Editing a minibinder against a Brevundimonas nucleotidyl transferase domain

The starting design is a helical minibinder of 80 residues, modelled with its first two helices against a polymerase nucleotidyl transferase domain-containing protein from Brevundimonas. All structures and binding effects here are computed, not measured.

Target: MDRPQTLLDQALAAVREERPTARALGVELIGIVGSVARGEARADSDVDIVYDVVGRPTLFDLGAIVVELEDRLGRPVDLIGREAMKPDRWAYMGRDLVVA

Starting design: DRYKRIFLAFLKIMVKQLRNNKIDEKEAEKELKGIYELLLEKNFDMDEVIAEAMKEADDEEKKLLLKIMRRFVKIEEENQ

Modelled complex:
């Protein structure tokens, strides 16, 4: 009542809600990074969501997950593949990770 | 309109995976052909979505997108 949900709270909820569907497609949704995770998001900021591949998702599957998360959040979503990042970039970006 | 959004997300992910060598061009073309066949039934302007993906892409991603799209046009010509 006294504290409205933050964008981060909403993003974590969206990830948790989508996780079973994504997992069925071979995608493990992990958490939030970037400006939303740091509490620095603007009204038009994208939501950066990290995932791992645990099966064999197609690019269509990944696109569908993006759109579902966008529908839940009402703003653009970027899916970030942890395995596709170079290790030093992940070491830097992962500092902000908030696990859903 | 949902399939337009999926196609946009598809294109953005495709070019990032190509850039990072997660997939090669043959894999990207195969995925693109699959989604193209699905999207023919939805009757939306694919060129508008490609243009939007181009606007959001950096220079390297634009080159990759154009390269894959030229291959895709060639495949479409063969199907006619």
């Amino acid at each position: 009542m006294d504290r409205p949900q933050t964008l981060l709270d909403q993003a974590l909820a969206a990830v948790r809600e989508e996780r079973p569907t994504a997992r069925a497609l071979g995608v493990e949704l992990i958490g939030i990074v970037g400006s939303v995770a740091r509490g620095e998001a603007r009204a038009d900021s994208d939501v950066d969501i990290v995932y791992d591949v645990v099966g064999r998702p197609t690019l269509f599957d990944l696109g569908a997950i993006v759109v579902e998360l966008e529908d839940r959040l009402g703003r653009p979503v970027d899916l970030i593949g942890r395995e596709a990042m170079k290790p030093d970039r992940w070491a830097y970006m992962g500092r902000d990770l908030v696990v859903a | 309109d949902r399939y337009k959004r999926i196609f946009l997300a598809f294109l953005k992910i495709m070019v990032k995976q190509l850039r990072n060598n997660k997939i090669d061009e043959k894999e990207a073309e195969k995925e693109l052909k699959g989604i193209y066949e699905l999207l023919l039934e939805k009757n939306f302007d694919m060129d508008e979505v490609i243009a939007e993906a181009m606007k959001e892409a950096d220079d390297e991603e634009k080159k990759l997108l154009l390269k894959i799209m030229r291959r895709f046009v060639k495949i479409e010509e063969e199907n006619q």

The binder's first helix lies along a target helix, with Tyr3, Ile6, Ala9, Phe10, Ile13 and Met14 covering a mostly nonpolar stretch from target Leu59 to Val67. Binder Arg2 and Arg5 pair with acidic residues just beyond it. From the second helix, Glu31, Ile35 and Leu38 meet target Thr58, Leu59 and Phe60. Each round edits the working design, the best binder so far.

Q: Binder Arg5 forms salt bridges with target Glu70 and Asp71 and both touches Val67 and hydrogen-bonds to its backbone, while Ala9 rests on target Gly63 and Val66. How would binding shift with arginine 5 to phenylalanine and alanine 9 to valine?

A: It is predicted to weaken sharply. No reliable pose emerges, so the new contacts are unknown. Lost charge pairing or crowding against the target helix could be responsible.

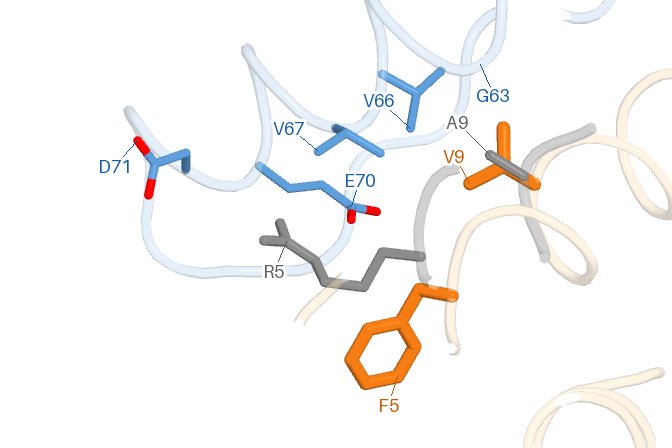
Arginine 5 to phenylalanine and alanine 9 to valine near target Gly63, Val66, Val67, Glu70 and Asp71, with old side chains gray, new ones orange and target residues blue. These views use one predicted model apiece and draw its polar contacts as dashes; the text counts only contacts that most of the models share.

Q: Binder Ile6 touches target Phe60, Gly63, Ala64 and Val67; Glu31 touches target Thr58 and Leu59 and hydrogen-bonds to the Leu59 backbone. Is affinity likely to rise or fall with isoleucine 6 to valine and glutamate 31 to alanine?

A: It is predicted to fall steeply. Val6 misses Ala64, Ala31 only grazes Leu59, and binder Tyr3 leaves Phe60. The smaller side chains probably loosen the fit, and alanine cannot supply the hydrogen bond.

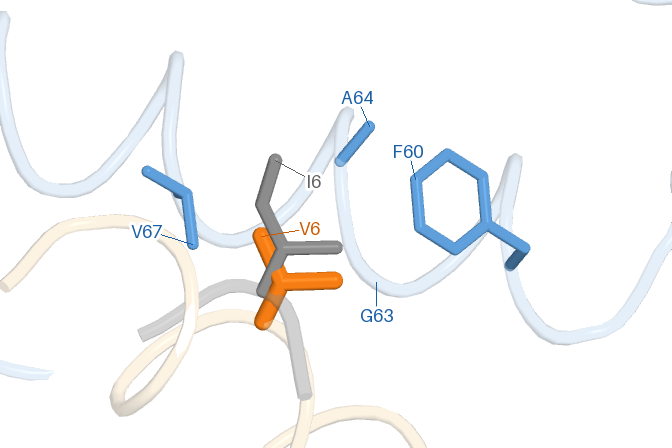
Isoleucine 6 to valine beside target Phe60, Gly63, Ala64 and Val67.

Q: Binder Arg5 pairs with target Glu70 and Asp71, and Phe10 lies on target Leu59. Do arginine 5 to lysine and phenylalanine 10 to alanine favor binding?

A: They strongly disfavor it in the model. Lys5 still touches Val67 but loses both salt bridges and the hydrogen bond, suggesting that positive charge alone cannot replace arginine's reach and shape. Ala10 still meets Leu59, with much less surface to bury.

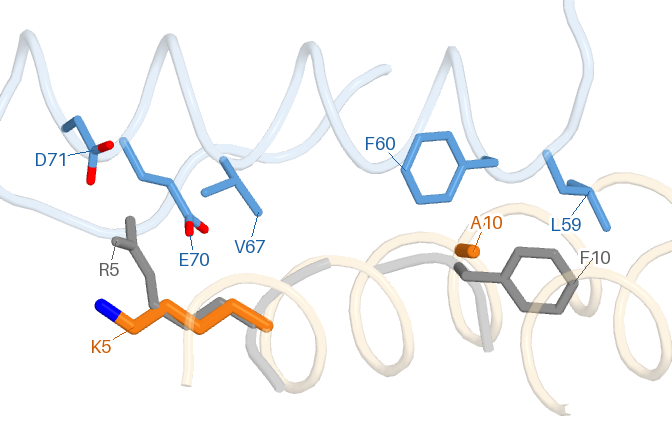
Arginine 5 to lysine and phenylalanine 10 to alanine near target Leu59, Phe60, Val67, Glu70 and Asp71.

Q: Binder Ile13 sits against target Leu62, and Ile35 against target Phe60. Could isoleucine 13 to threonine and isoleucine 35 to leucine cost some grip?

A: Yes, the predicted grip loosens greatly. Yet Thr13 touches both Leu59 and Leu62, and Leu35 keeps Phe60, so no lost contact explains it. A polar hydroxyl among leucines may be costly.

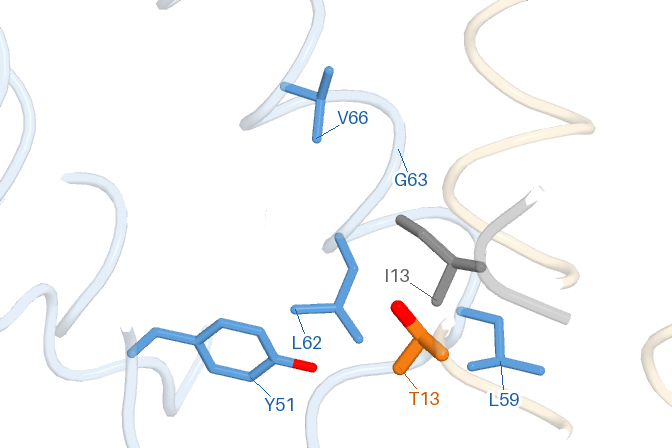
Isoleucine 13 to threonine among target Tyr51, Leu59, Leu62, Gly63 and Val66.

Q: Binder Ile23, in a loop, just brushes target Leu59, and Glu25 in the second helix has no lasting target contact. Do isoleucine 23 to leucine and glutamate 25 to aspartate tend to improve or spoil binding?

A: They are predicted to improve it, and both enter the working design. Neither position gains a contact, but binder Phe7 and Phe10 now reach target Phe60. The benefit may be indirect, through helices settling so that aromatic rings meet.

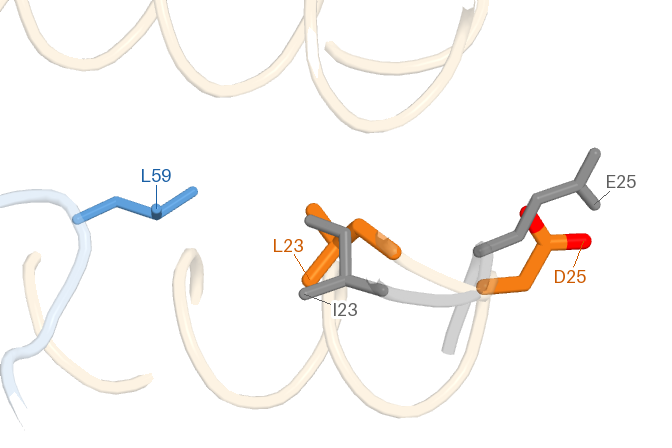
Isoleucine 23 to leucine and glutamate 25 to aspartate, with target Leu59.

Q: Binder Arg2 touches target Val67 and pairs with Glu68 and Asp71, while Phe10 now covers target Leu59 and Phe60. Would arginine 2 to glutamine and phenylalanine 10 to tyrosine improve on the working design?

A: No, they are a large predicted step backward. Gln2 keeps only Val67, and binder Glu31 slips off target Thr58. Tyr10 retains both partners, but its hydroxyl may suit this oily patch poorly.

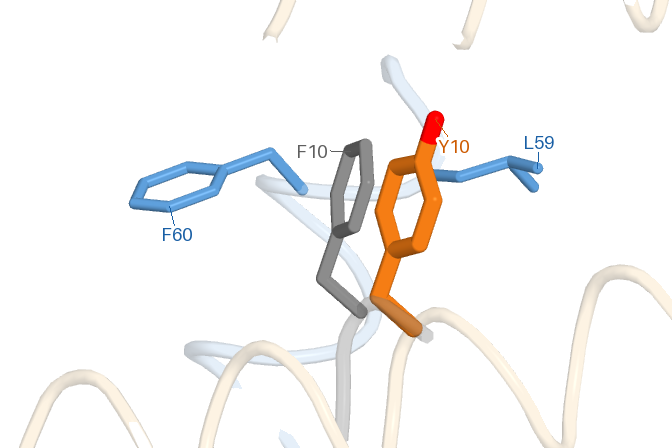
Phenylalanine 10 to tyrosine against target Leu59 and Phe60.

Q: With binder Arg2 bridging target Glu68 and Asp71, and Glu31 holding target Thr58 and Leu59, how would binding shift on changing arginine 2 to tyrosine and glutamate 31 to tyrosine?

A: It would probably weaken greatly. Tyr31 preserves the contacts and hydrogen bond, but Tyr2 has no salt bridges, and binder Tyr3 and Ile6 lose target Phe60 and Ala64, respectively. Like charges also approach: binder Arg19 nears target Arg89, and binder Glu56 nears target Asp46. The bulky rings may shift the whole binder.

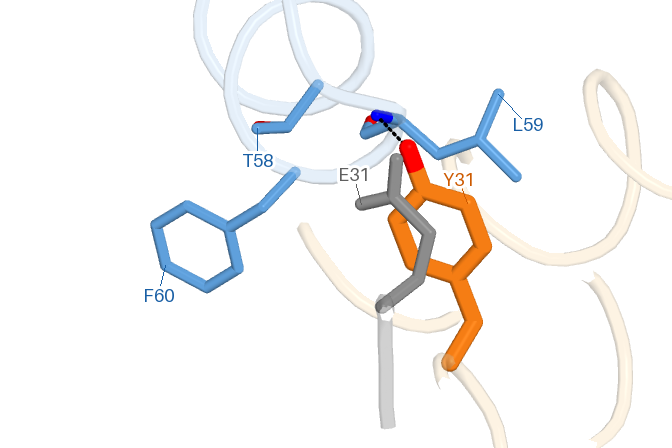
Glutamate 31 to tyrosine beside target Thr58, Leu59 and Phe60.

Q: Binder Arg5 engages target Val67, Glu70 and Asp71, and Phe10 engages target Leu59 and Phe60. Is affinity gained or lost with arginine 5 to tyrosine and phenylalanine 10 to histidine?

A: Much of it is predicted to be lost, and the pose is too uncertain to read. Plausibly, tyrosine cannot pair with the acids as arginine does, and histidine is too polar for its neighbors.

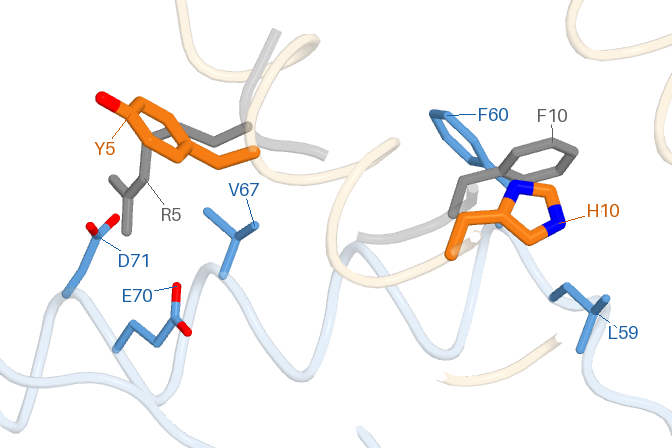
Phenylalanine 10 to histidine and arginine 5 to tyrosine near target Leu59, Phe60, Val67, Glu70 and Asp71.

Q: Binder Arg2 contacts target Val67, Glu68 and Asp71, whereas Val73 in the fourth helix has no steady partner on the target. Do arginine 2 to threonine and valine 73 to arginine favor or disfavor binding?

A: They are predicted to do neither, so the working design stands. Thr2 hardly reaches Val67, and Arg73 finds no partner. Arg2's salt bridges thus seem dispensable here, which cautions against blaming the earlier losses on them alone.

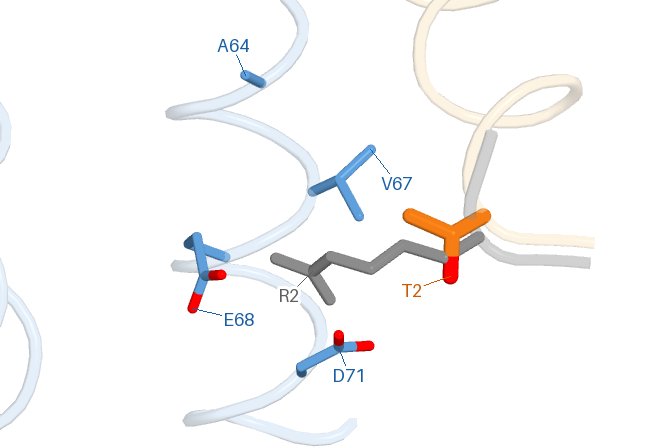
Arginine 2 to threonine near target Ala64, Val67, Glu68 and Asp71.

Q: Binder Phe10 covers target Leu59 and Phe60, and Gln17 skims target Tyr51, Leu59 and Leu62. Could phenylalanine 10 to aspartate and glutamine 17 to valine loosen the grip?

A: Yes, severely, by prediction. Asp10 keeps Leu59 and hydrogen-bonds to the target Gly63 backbone but loses Phe60, while Val17 falls out of contact. Binder Ile13 and Ile35 pick up Leu59, which probably cannot repay placing a charge in a nonpolar patch.

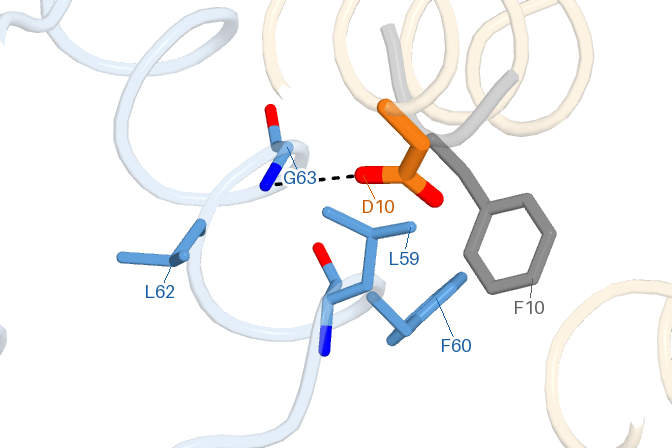
Phenylalanine 10 to aspartate among target Leu59, Phe60, Leu62 and Gly63.

Q: Binder Arg2 meets target Val67, Glu68 and Asp71, and Ile35 meets target Phe60. Do arginine 2 to proline and isoleucine 35 to valine help or harm binding?

A: They are expected to harm it. Neither new residue holds a steady target contact, so the cost may come from thinning the interface in two places together.

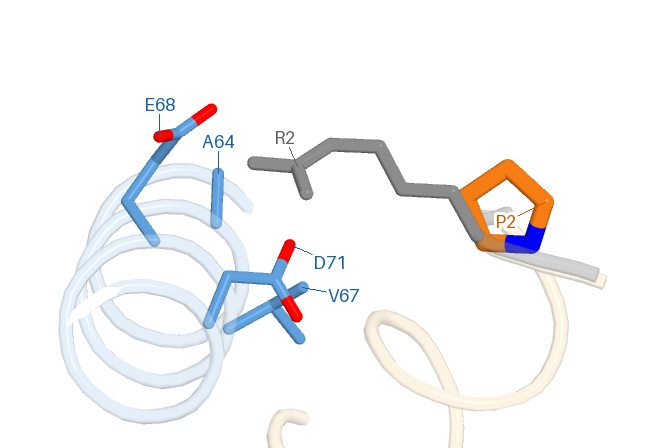
Arginine 2 to proline near target Ala64, Val67, Glu68 and Asp71.

Q: Binder Ile35 touches target Phe60, while Asp47 in the third helix makes no regular contact. Are isoleucine 35 to valine and aspartate 47 to glutamate an improvement?

A: No, the prediction is roughly equal, and neither is kept. Glu47 stays unengaged, and this time Val35 reaches Phe60. Valine seems tolerable here, hinting that proline contributes to the previous round's loss.

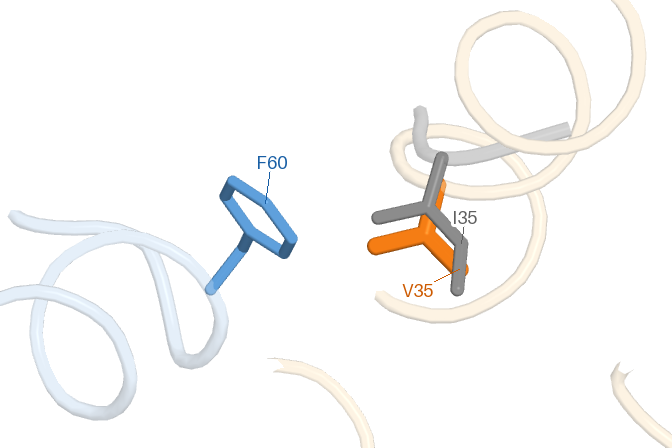
Isoleucine 35 to valine beside target Phe60.

Q: Binder Gln17 lightly touches target Tyr51, Leu59 and Leu62, and loop residue Lys22 rests on target Ala84. How would binding shift with glutamine 17 to phenylalanine and lysine 22 to leucine?

A: It is predicted to strengthen, and both join the working design. Phe17 settles on Leu59, and Leu22 keeps Ala84. Nonpolar side chains probably suit these nonpolar partners better, though the credit cannot be divided.

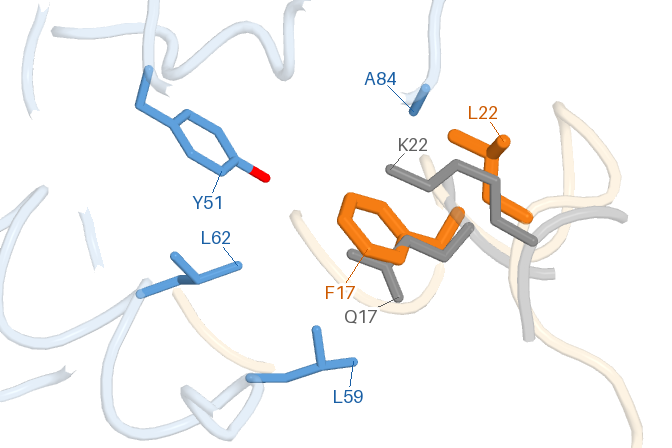
Glutamine 17 to phenylalanine and lysine 22 to leucine near target Tyr51, Leu59, Leu62 and Ala84.

Q: Binder Ala53 and Lys67, in the third and fourth helices, have no steady target contacts. Is affinity likely to change with alanine 53 to valine and lysine 67 to arginine?

A: It is predicted to fall. Both positions remain out of contact, yet binder Phe7 and Phe10 lose target Phe60 as Phe17 gains target Leu62. Altered packing within the binder may be passed on to its binding face.

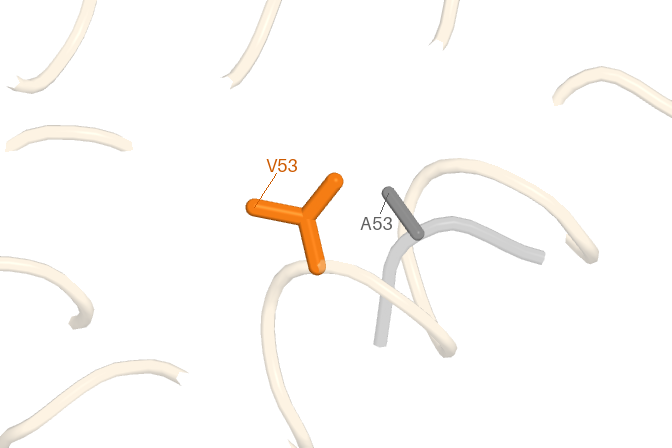
Alanine 53 to valine, with no target residue near enough to draw.

Q: Neither binder Glu37, in the second helix, nor Ala57, in a loop, keeps contact with the target. Do glutamate 37 to aspartate and alanine 57 to serine favor binding?

A: The model shows no clear effect, and they are set aside. Both new residues stay off the target, presumably leaving the interface undisturbed.

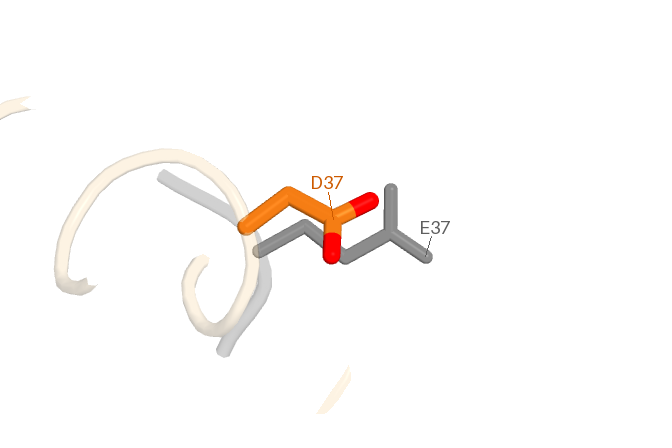
Glutamate 37 to aspartate, with no target residue in drawing range.

Q: Binder Arg2 pairs with target Glu68 and Asp71, while Lys16 pairs with target Asp78 and hydrogen-bonds to the Leu79 backbone. Could arginine 2 to alanine and lysine 16 to glutamine cost grip?

A: Yes, the computed grip loosens. Both positions lose their target contacts. Since an earlier variant copes without Arg2, losing the Lys16 anchor may matter more, though this round cannot separate them.

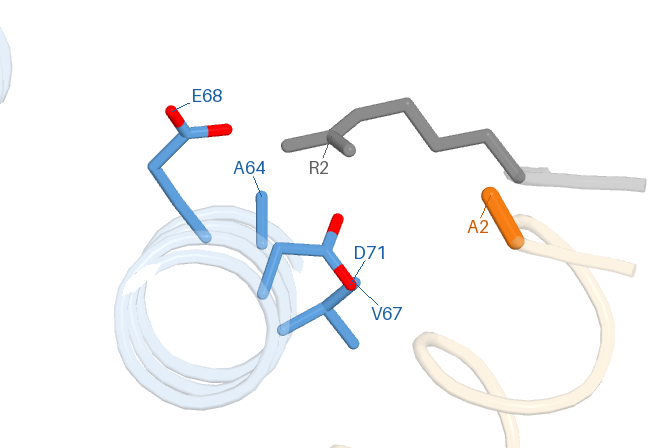
Arginine 2 to alanine near target Ala64, Val67, Glu68 and Asp71.

Q: Binder loop residues Asn43 and Asp45 have no lasting target contact. Do asparagine 43 to glycine and aspartate 45 to serine improve or spoil binding?

A: Neither, by prediction, and the working design stays. The new residues also miss the target, and the loop apparently accommodates them.

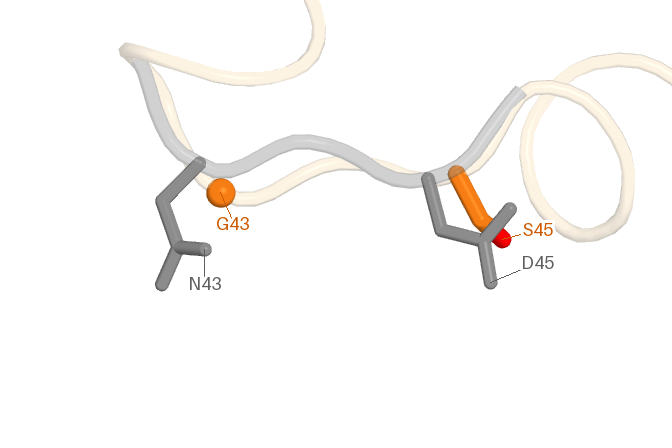
Asparagine 43 to glycine and aspartate 45 to serine, with no target residue close enough to show.

Q: Binder Tyr3 touches target Phe60, and Glu31 touches target Thr58 and hydrogen-bonds to the Leu59 backbone. Would tyrosine 3 to phenylalanine and glutamate 31 to isoleucine be an improvement?

A: No, they are a predicted step backward. Phe3 keeps Phe60, but binder Phe7 loses it. Ile31 touches Leu59 without Thr58 or the hydrogen bond, which may remove a polar anchor.

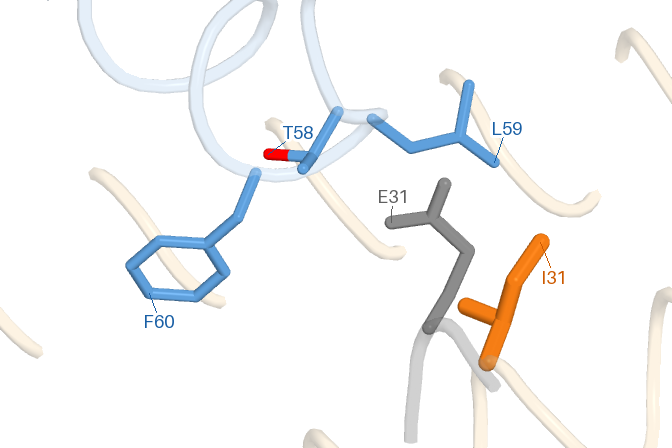
Glutamate 31 to isoleucine beside target Thr58, Leu59 and Phe60.

The best design overall carries glutamine 17 to phenylalanine, lysine 22 to leucine, isoleucine 23 to leucine and glutamate 25 to aspartate. It is predicted to bind better than the start, with a confidently modelled interface.

Final design: DRYKRIFLAFLKIMVKFLRNNLLDDKEAEKELKGIYELLLEKNFDMDEVIAEAMKEADDEEKKLLLKIMRRFVKIEEENQ

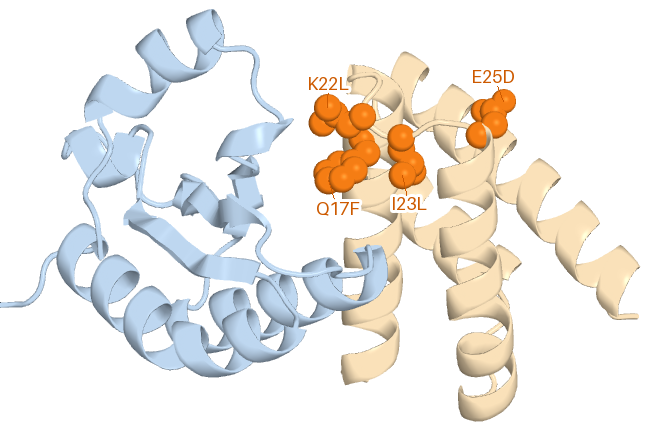
The whole final complex, with the target pale blue, the binder pale orange and side chains that differ from the start as orange spheres.

For this target, the predictions favor nonpolar cover over Leu59, Phe60 and the helix face running to Val67. On the binder, that means aromatic rings at positions 3, 7, 10 and 17, isoleucine at 6 and 13, a small residue at 9, and nonpolar side chains at 14, 35 and 38, with Leu22 reaching target Ala84. Around this patch they favor binder Arg5 for target Glu70 and Asp71, Lys16 for target Asp78, and Glu31 for the target Leu59 backbone. Binder Arg2 appears more negotiable.

Because edits come in pairs, these preferences are inferences. The predictions argue against replacing binder Arg5, shrinking Ile6 or Phe10, and adding polar groups at 10 or 13. Positions away from the target also deserve care, since changing them can move the rings that meet target Phe60.